Designing a minibinder against a Serinicoccus TY-Chap protein

The target is a TY-Chap N-terminal domain-containing protein from Serinicoccus.

Target sequence, possibly a single domain: MDDIAWTRTREELTAEIGALGDDESLLLAEPDPPGAIGRYVQVSRLGDDLLCECVSAAYADLSPEQTAALQRAGWSDPDRQPRGATSENHVFWGRVEDAAASAAMLVAALQALGTGIPDDGWTWQRVR

Starting binder: SEEEAVEALRRALDNSKDIEEAKRIARVLVDNYGDDGKQAVRDYVKKTGSIKVAKALTKATGVIVSIKPLLYENR

Predicted complex (target, then binder):
């Protein structure tokens, strides 16, 4: 395991999240396999809140063990959202003022999914 | 029946003239019709394919449609 690379990823995510404008989103995704969606995380700035999402079994080929690992890392299951919100994905609500906490949760999601370190094949995309 | 009410609200949502009307109808669906109402809102957002509509309705109702699937389906 390359702890330096995960630290670099977390720091890069912290910086990218800190640079988000209102209503802007950051998407970090593996290459899509043929005919399917690759594993991904995303974060959206909604006022003072950060809506963090991690792909679920609804969209990607996840094992029950991967889903359980996301739960242990603190990610909400799709139908059990802390703010009454509902999503087909796993959710974590962060605060804009604490981008590092949200970045850490995004890294924890990638580790739980077993994706390995994001590399040049991955997409970092900002959308509004 | 509830089923008929949800279906009527789905049609009203599809025919909404602007985002403010869509928000009002979506709030009625979510506040009154449980999981069926939330699904109606998700279906509408996916049909529009619009990231702006997705975010607006998340802010208005708490219903979340993920951005990556919207981009994938409209690629």
């Amino acid at each position: 395991m390359d702890d330096i690379a995960w630290t670099r990823t977390r720091e890069e995510l912290t910086a990218e999240i800190g640079a988000l404008g209102d209503d802007e989103s950051l998407l970090l995704a593996e290459p899509d396999p043929p005919g399917a969606i690759g594993r991904y995380v995303q974060v959206s700035r909604l006022g003072d809140d950060l809506l963090c999402e991690c792909v679920s079994a609804a969209y990607a080929d996840l094992s029950p063990e991967q889903t359980a690992a996301l739960q242990r890392a603190g990610w909400s299951d799709p139908d059990r959202q802390p703010r009454g919100a509902t999503s087909e994905n796993h959710v974590f609500w962060g605060r804009v003022e604490d981008a590092a906490a949200s970045a850490a949760m995004l890294v924890a999601a990638l580790q739980a999914l077993g994706t390995g370190i994001p590399d040049d094949g991955w997409t970092w995309q900002r959308v509004r | 029946s509830e089923e008929e009410a949800v279906e009527a609200l789905r049609r009203a949502l599809d025919n909404s003239k602007d985002i403010e009307e869509a928000k009002r109808i979506a709030r009625v669906l979510v506040d009154n019709y449980g999981d069926d109402g939330k699904q109606a809102v998700r279906d509408y957002v996916k049909k529009t394919g619009s990231i702006k509509v997705a975010k607006a309705l998340t802010k208005a109702t708490g219903v979340i449609v993920s951005i990556k699937p919207l981009l994938y389906e409209n690629r």

All structures and binding changes here are computed predictions, not laboratory observations.

What happens to affinity when the binder has phenylalanine in place of Lys68? Predicted affinity falls. The lysine, in helix 5, lies against the target's Leu27, Ile37 and Tyr40 and forms a salt bridge with its Asp32. Phenylalanine keeps the packing and reaches target Ala29, but cannot pair with an acid, which probably explains the loss. The starting sequence remains the working design.

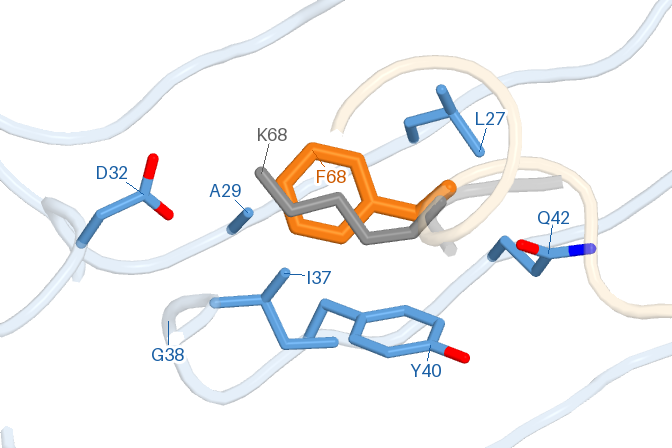
Phenylalanine (orange) in place of Lys68 (gray), with target residues including Leu27, Asp32 and Tyr40 (blue). Dashes in these pictures mark polar contacts in a single prediction; the text counts only contacts that most of the models share.

Is there any benefit from leucine in place of the binder's Ile64? None: it is a large predicted liability. Both residues touch target Leu51 and Ser87 from a loop and bond backbone to backbone with target Thr86. Leucine, however, misses target Val91, and binder Lys68 loses its backbone hydrogen bond to target Gln42. Moving the side chain's branch may unsettle the loop.

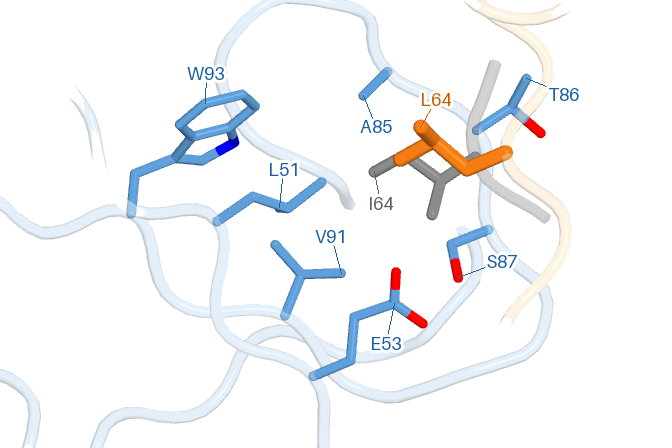
Leucine in place of Ile64, near target Leu51, Ser87 and Val91.

Does leucine in place of Ser66, with isoleucine in place of Tyr72, hurt the binder? Yes, predicted binding suffers badly. The loop serine hydrogen-bonds to target Tyr40, Gln42, Glu53 and Asn89, while the tyrosine rests on target Asp32, Ala36 and Ile37. This design cannot be placed reliably on the target, so its contacts are unknown, and neither mutation can be blamed alone.

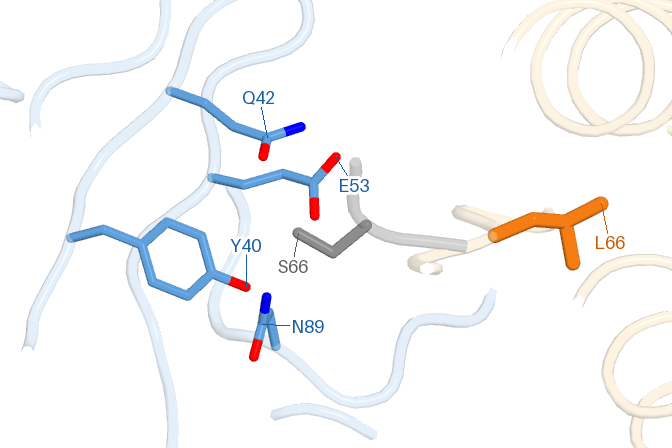
Leucine in place of Ser66, overlaid on the earlier pose beside target Tyr40, Gln42, Glu53 and Asn89.

What happens with just asparagine in place of the binder's Ser66? Predicted affinity falls steeply, and no trustworthy bound arrangement emerges. Asparagine can form hydrogen bonds too, but may be too large for the serine's polar niche.

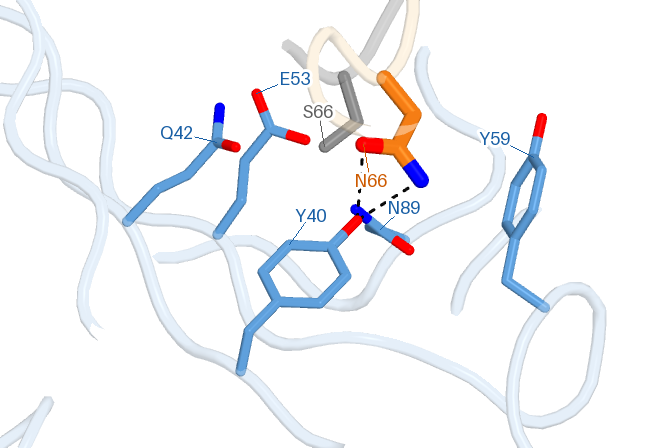
Asparagine in place of Ser66, near target Tyr40, Gln42 and Glu53.

Does the binder gain from arginine in place of Lys46 and asparagine in place of Gly62? No, the pair is a predicted liability. Arginine, in helix 3, repeats lysine's hydrogen bond to target Tyr59 and salt bridge to target Glu88. Where glycine only grazed the target, asparagine touches its Ala85 and makes a backbone bond with its Thr86. Binder Tyr72 loses a bond to target Gly35, but the contacts offer no clear explanation.

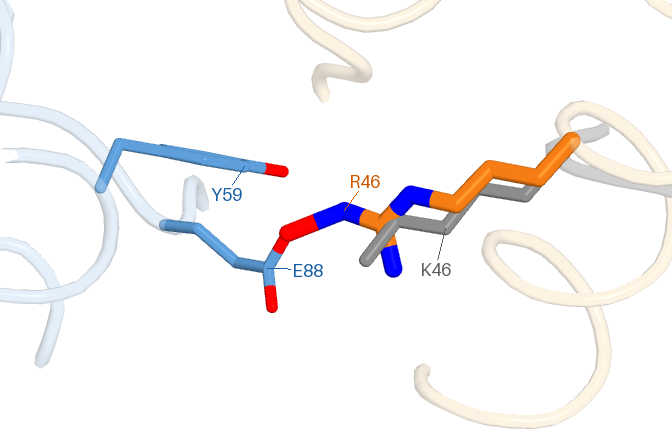
Arginine in place of Lys46, with target Tyr59 and Glu88.

Is the binder harmed by serine in place of Arg42 together with alanine in place of Ile64? Yes, severely, in the prediction. Arginine leaned on target Glu88, and isoleucine on target Leu51, Ser87 and Val91. Shortening both plausibly strips away packing, although there is no dependable structure to confirm it.

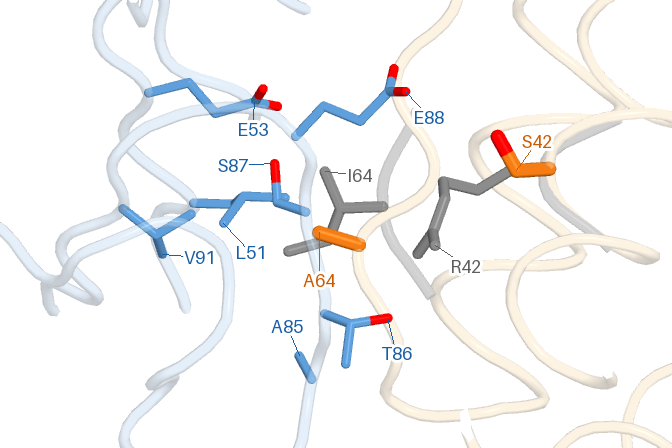
Serine in place of Arg42 and alanine in place of Ile64, overlaid on the earlier pose near target Leu51, Glu88 and Val91.

How does affinity respond to phenylalanine in place of the binder's Lys55? It is predicted to hold steady. From helix 4, lysine hydrogen-bonds to target Ser25 and the backbones of target Asp23 and Val127. The ring instead lies against target Asp23, Ser44 and Leu46, apparently an even trade of polar bonds for packing. The working design is unchanged.

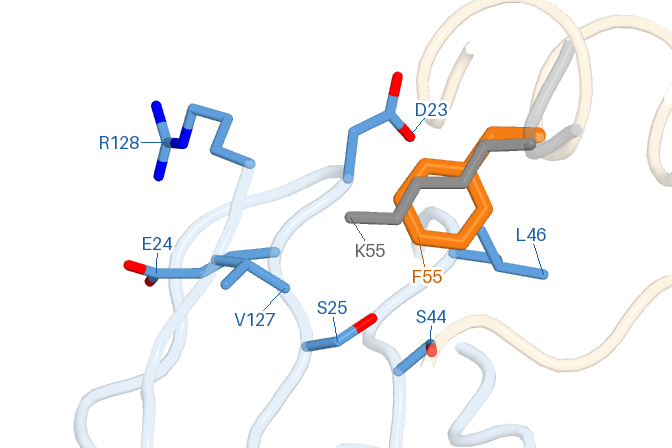
Phenylalanine in place of Lys55, near target Asp23, Ser44 and Leu46.

Any benefit from aspartate in place of the binder's Ser66? None, and the predicted cost is large. Aspartate keeps the bonds to target Tyr40 and Asn89 but loses those to target Gln42 and Glu53, and its negative charge probably repels that glutamate. The backbone of binder Ile67 also lets go of target Gln42.

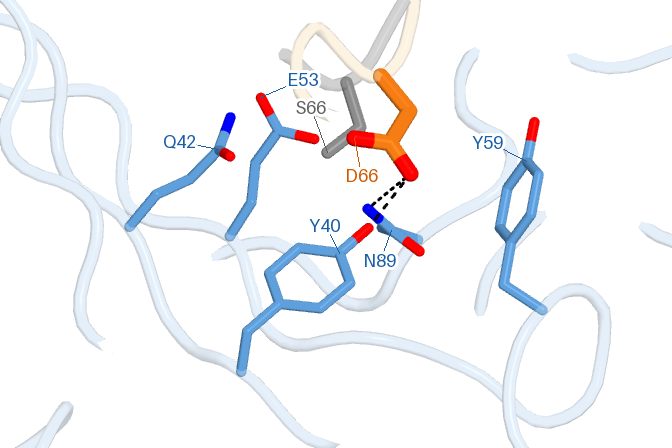
Aspartate in place of Ser66, near target Tyr40, Glu53 and Asn89.

Does lysine in place of Arg42, with isoleucine in place of Val63, hurt the binder? Yes, predicted binding weakens. Lysine trades arginine's contact with target Glu88 for a hydrogen bond to target Thr86, and binder Lys46 loses its bond to target Tyr59. Position 63 hardly meets the target either way, which casts suspicion on the lysine without isolating it.

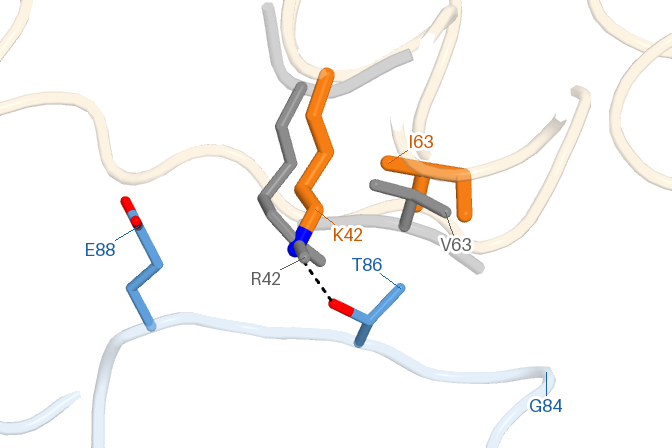
Lysine in place of Arg42 and isoleucine in place of Val63, with target Gly84, Thr86 and Glu88.

What does valine in place of the binder's Tyr72 do to affinity? The computed affinity drops. Tyrosine reaches from helix 5 across a target loop, covering its Asp32, Ala36 and Ile37 and bonding to its backbone at Gly35 and Ala36. Valine touches only Ile37, presumably for want of length and a hydroxyl.

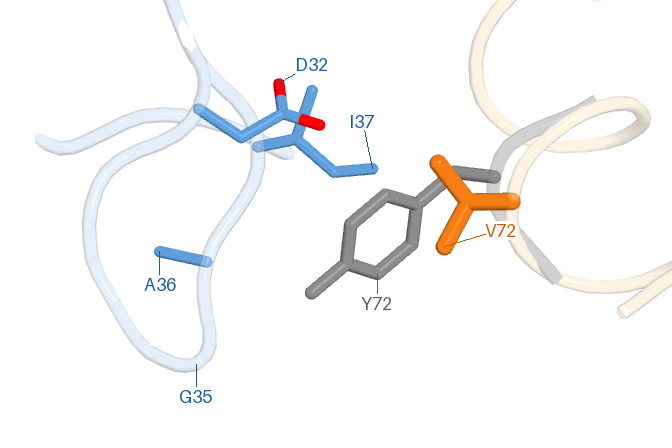
Valine in place of Tyr72, with target Asp32, Gly35, Ala36 and Ile37.

Is anything gained from leucine in place of the binder's Pro69? Yes, there is a predicted benefit. In helix 5, leucine keeps proline's contact with target Tyr59 but leaves target Ile37. Farther off, binder Asp35, Lys38 and Arg42 gain contacts with target Gly84, Arg83 and Thr86, respectively, while binder Ser66 loses its bonds to target Glu53 and Asn89. Removing the rigid proline may let the binder settle differently. This becomes the working design.

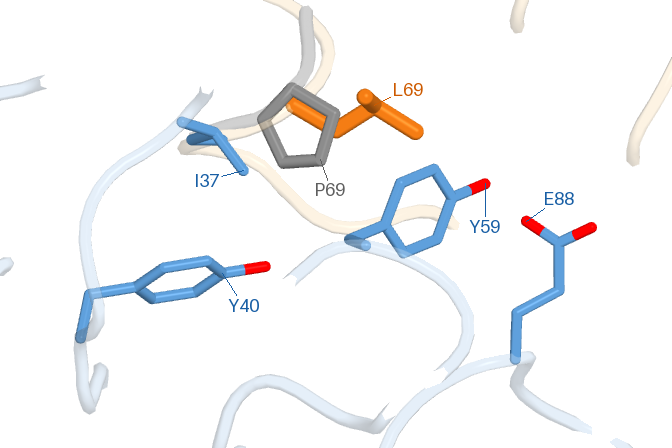
Leucine in place of Pro69, near target Ile37 and Tyr59.

Does lysine in place of the binder's Arg42 do harm by itself? Yes, modelled binding is weaker. Arginine now bonds to the backbones of target Ala85 and Thr86. Lysine still meets target Thr86 and Glu88 but loses the Ala85 bond, and binder Asp35 and Lys38 give up their new contacts with target Gly84 and Arg83. Lysine seems to fit this loop less well.

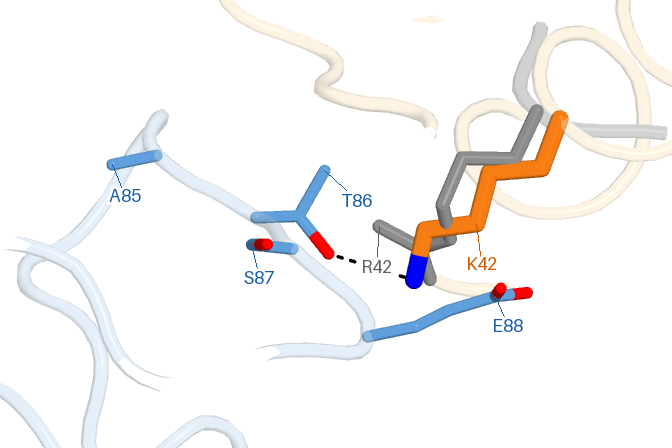
Lysine in place of Arg42, beside target Ala85 through Glu88.

What happens with isoleucine in place of the binder's Lys68? Predicted affinity falls sharply. Packing against target Leu27, Ile37 and Tyr40 survives, but the salt bridge to target Asp32 disappears, as do contacts from binder Asp35 and Lys38. As with phenylalanine, hydrophobic contact appears to be no substitute for the charge.

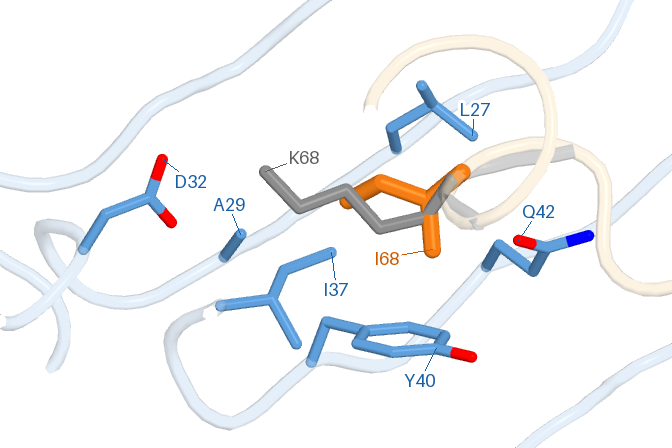
Isoleucine in place of Lys68, near target Leu27, Asp32 and Tyr40.

Any benefit from leucine in place of the binder's Lys55? Yes, binding is predicted to improve. Leucine gives up hydrogen bonds to target Asp23 and Ser25 but stays against target Asp23 and Leu46. Binder Ile51 gains contact with target Arg128, though binder Lys38 and Arg42 lose bonds to the target's backbone. Since phenylalanine was tolerated too, lysine's bonds look dispensable, and leucine may be the neater fit. It joins the working design.

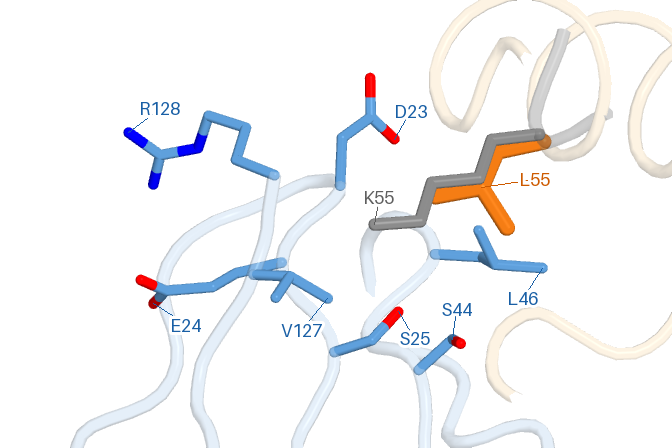
Leucine in place of Lys55, near target Asp23, Ser25 and Leu46.

In this updated binder, does asparagine in place of Ser66 hurt? Yes, the predicted loss is large. Serine bonds to target Tyr40 and Gln42, whereas asparagine holds only Tyr40, and the backbone of binder Ile67 loses Gln42 as well. Aspartate broke the same links, suggesting that extra bulk is a problem even without charge.

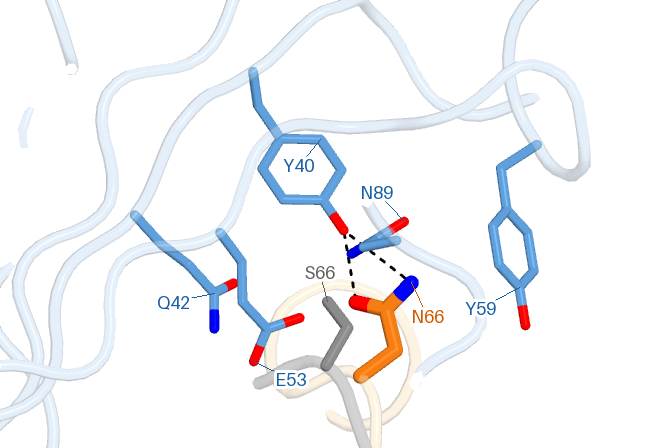
Asparagine in place of Ser66, beside target Tyr40, Gln42 and Asn89.

What happens when the binder takes methionine in place of Arg42 and leucine in place of Glu73? Predicted affinity rises. Arginine by now touches only target Glu88, while methionine extends from helix 3 along target Thr86, Ser87 and Glu88. Position 73 has no lasting target contact with either side chain. The broader packing is a plausible cause, but neither mutation is tested alone. Both enter the working design.

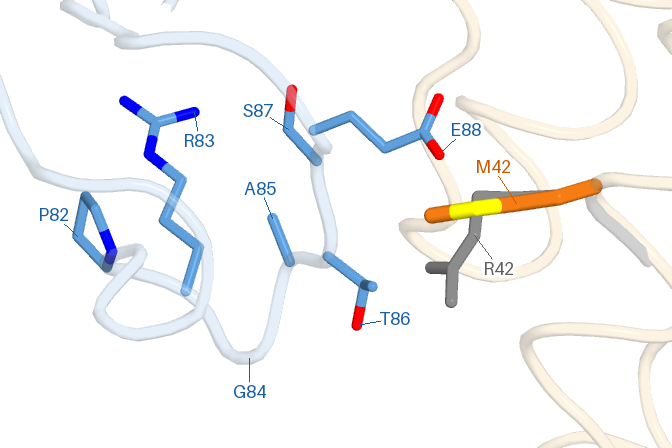
Methionine in place of Arg42, alongside target Pro82 through Glu88.

Does the binder profit from methionine in place of Ile64? No, it is a predicted liability. Methionine keeps the contacts with target Leu51, Thr86 and Ser87 and adds target Val91, which isoleucine no longer reaches. The contacts do not explain the loss; perhaps isoleucine's stiffer, branched shape steadies the loop.

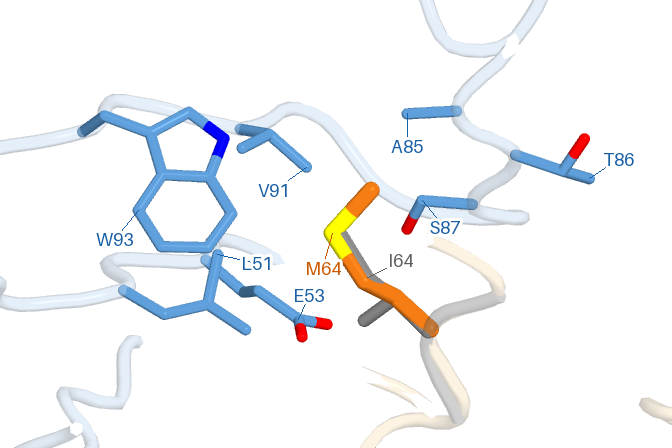
Methionine in place of Ile64, near target Leu51, Ser87 and Val91.

Does glutamate in place of the binder's Lys52 hurt? No, predicted binding is essentially unchanged. Neither side chain at this helix 4 position consistently touches the target, which likely explains why reversing the charge matters so little. The working design keeps lysine.

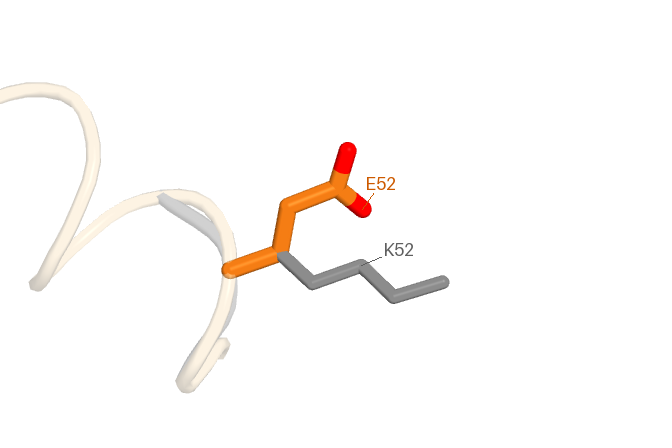
Glutamate in place of Lys52, with no target residue near enough to draw.

Where does affinity go when the binder has phenylalanine in place of Ile67 and tryptophan in place of Leu69? It is predicted to fall a long way. Isoleucine touches target Leu27 and bonds through its backbone to target Gln42. Phenylalanine spreads farther, onto target Ser25, Leu26 and Val127, but loses that bond. Tryptophan, like leucine, meets only target Tyr59, and binder Ile51 parts from target Arg128. Either ring, or both, may push helix 5 out of position.

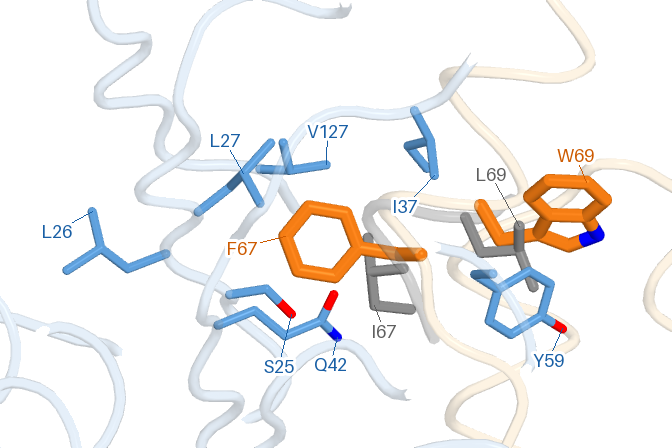
Phenylalanine in place of Ile67 and tryptophan in place of Leu69, near target Leu27, Gln42 and Tyr59.

The best design overall carries methionine in place of Arg42 and leucine in place of each of Lys55, Pro69 and Glu73. It is predicted to bind far better than the start, and its interface is modelled with confidence.

Final binder: SEEEAVEALRRALDNSKDIEEAKRIARVLVDNYGDDGKQAVMDYVKKTGSIKVALALTKATGVIVSIKLLLYLNR

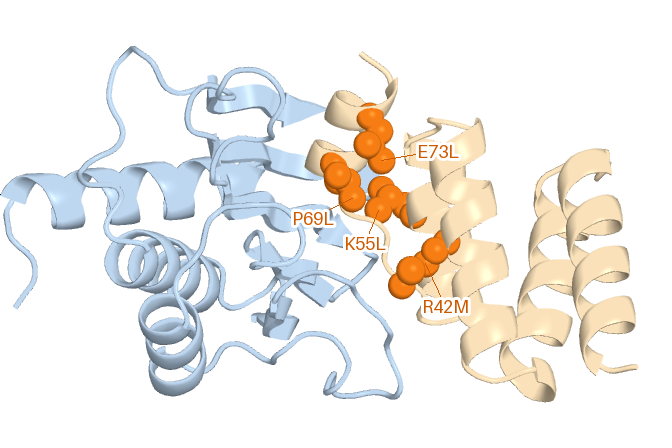
The final complex, with the target pale blue, the binder pale orange and the mutated side chains as orange spheres.

So what does this target want from a binder? In the binder's loop and helix 5, the predictions favor isoleucine at 64 against target Leu51, a small serine at 66 bonding to target Tyr40 and Gln42, and backbone bonds from 67 and 68 to that same glutamine. They also favor lysine at 68 to pair with target Asp32, and tyrosine at 72 to cover the loop around target Ala36.

Around these positions, the predictions favor moderately sized nonpolar side chains on the binder: leucine at 55 by target Leu46, leucine at 69 by target Tyr59 and, less certainly, methionine at 42, which arrived together with leucine at 73. Salt bridges from binder Lys46 to target Glu88 and binder Lys59 to target Asp23 persist, though no design tests their removal. The predictions argue against a larger or acidic residue at binder position 66, an uncharged one at 68, reshaping 64, shortening 72, lysine at 42, and bulky rings at 67 and 69 together.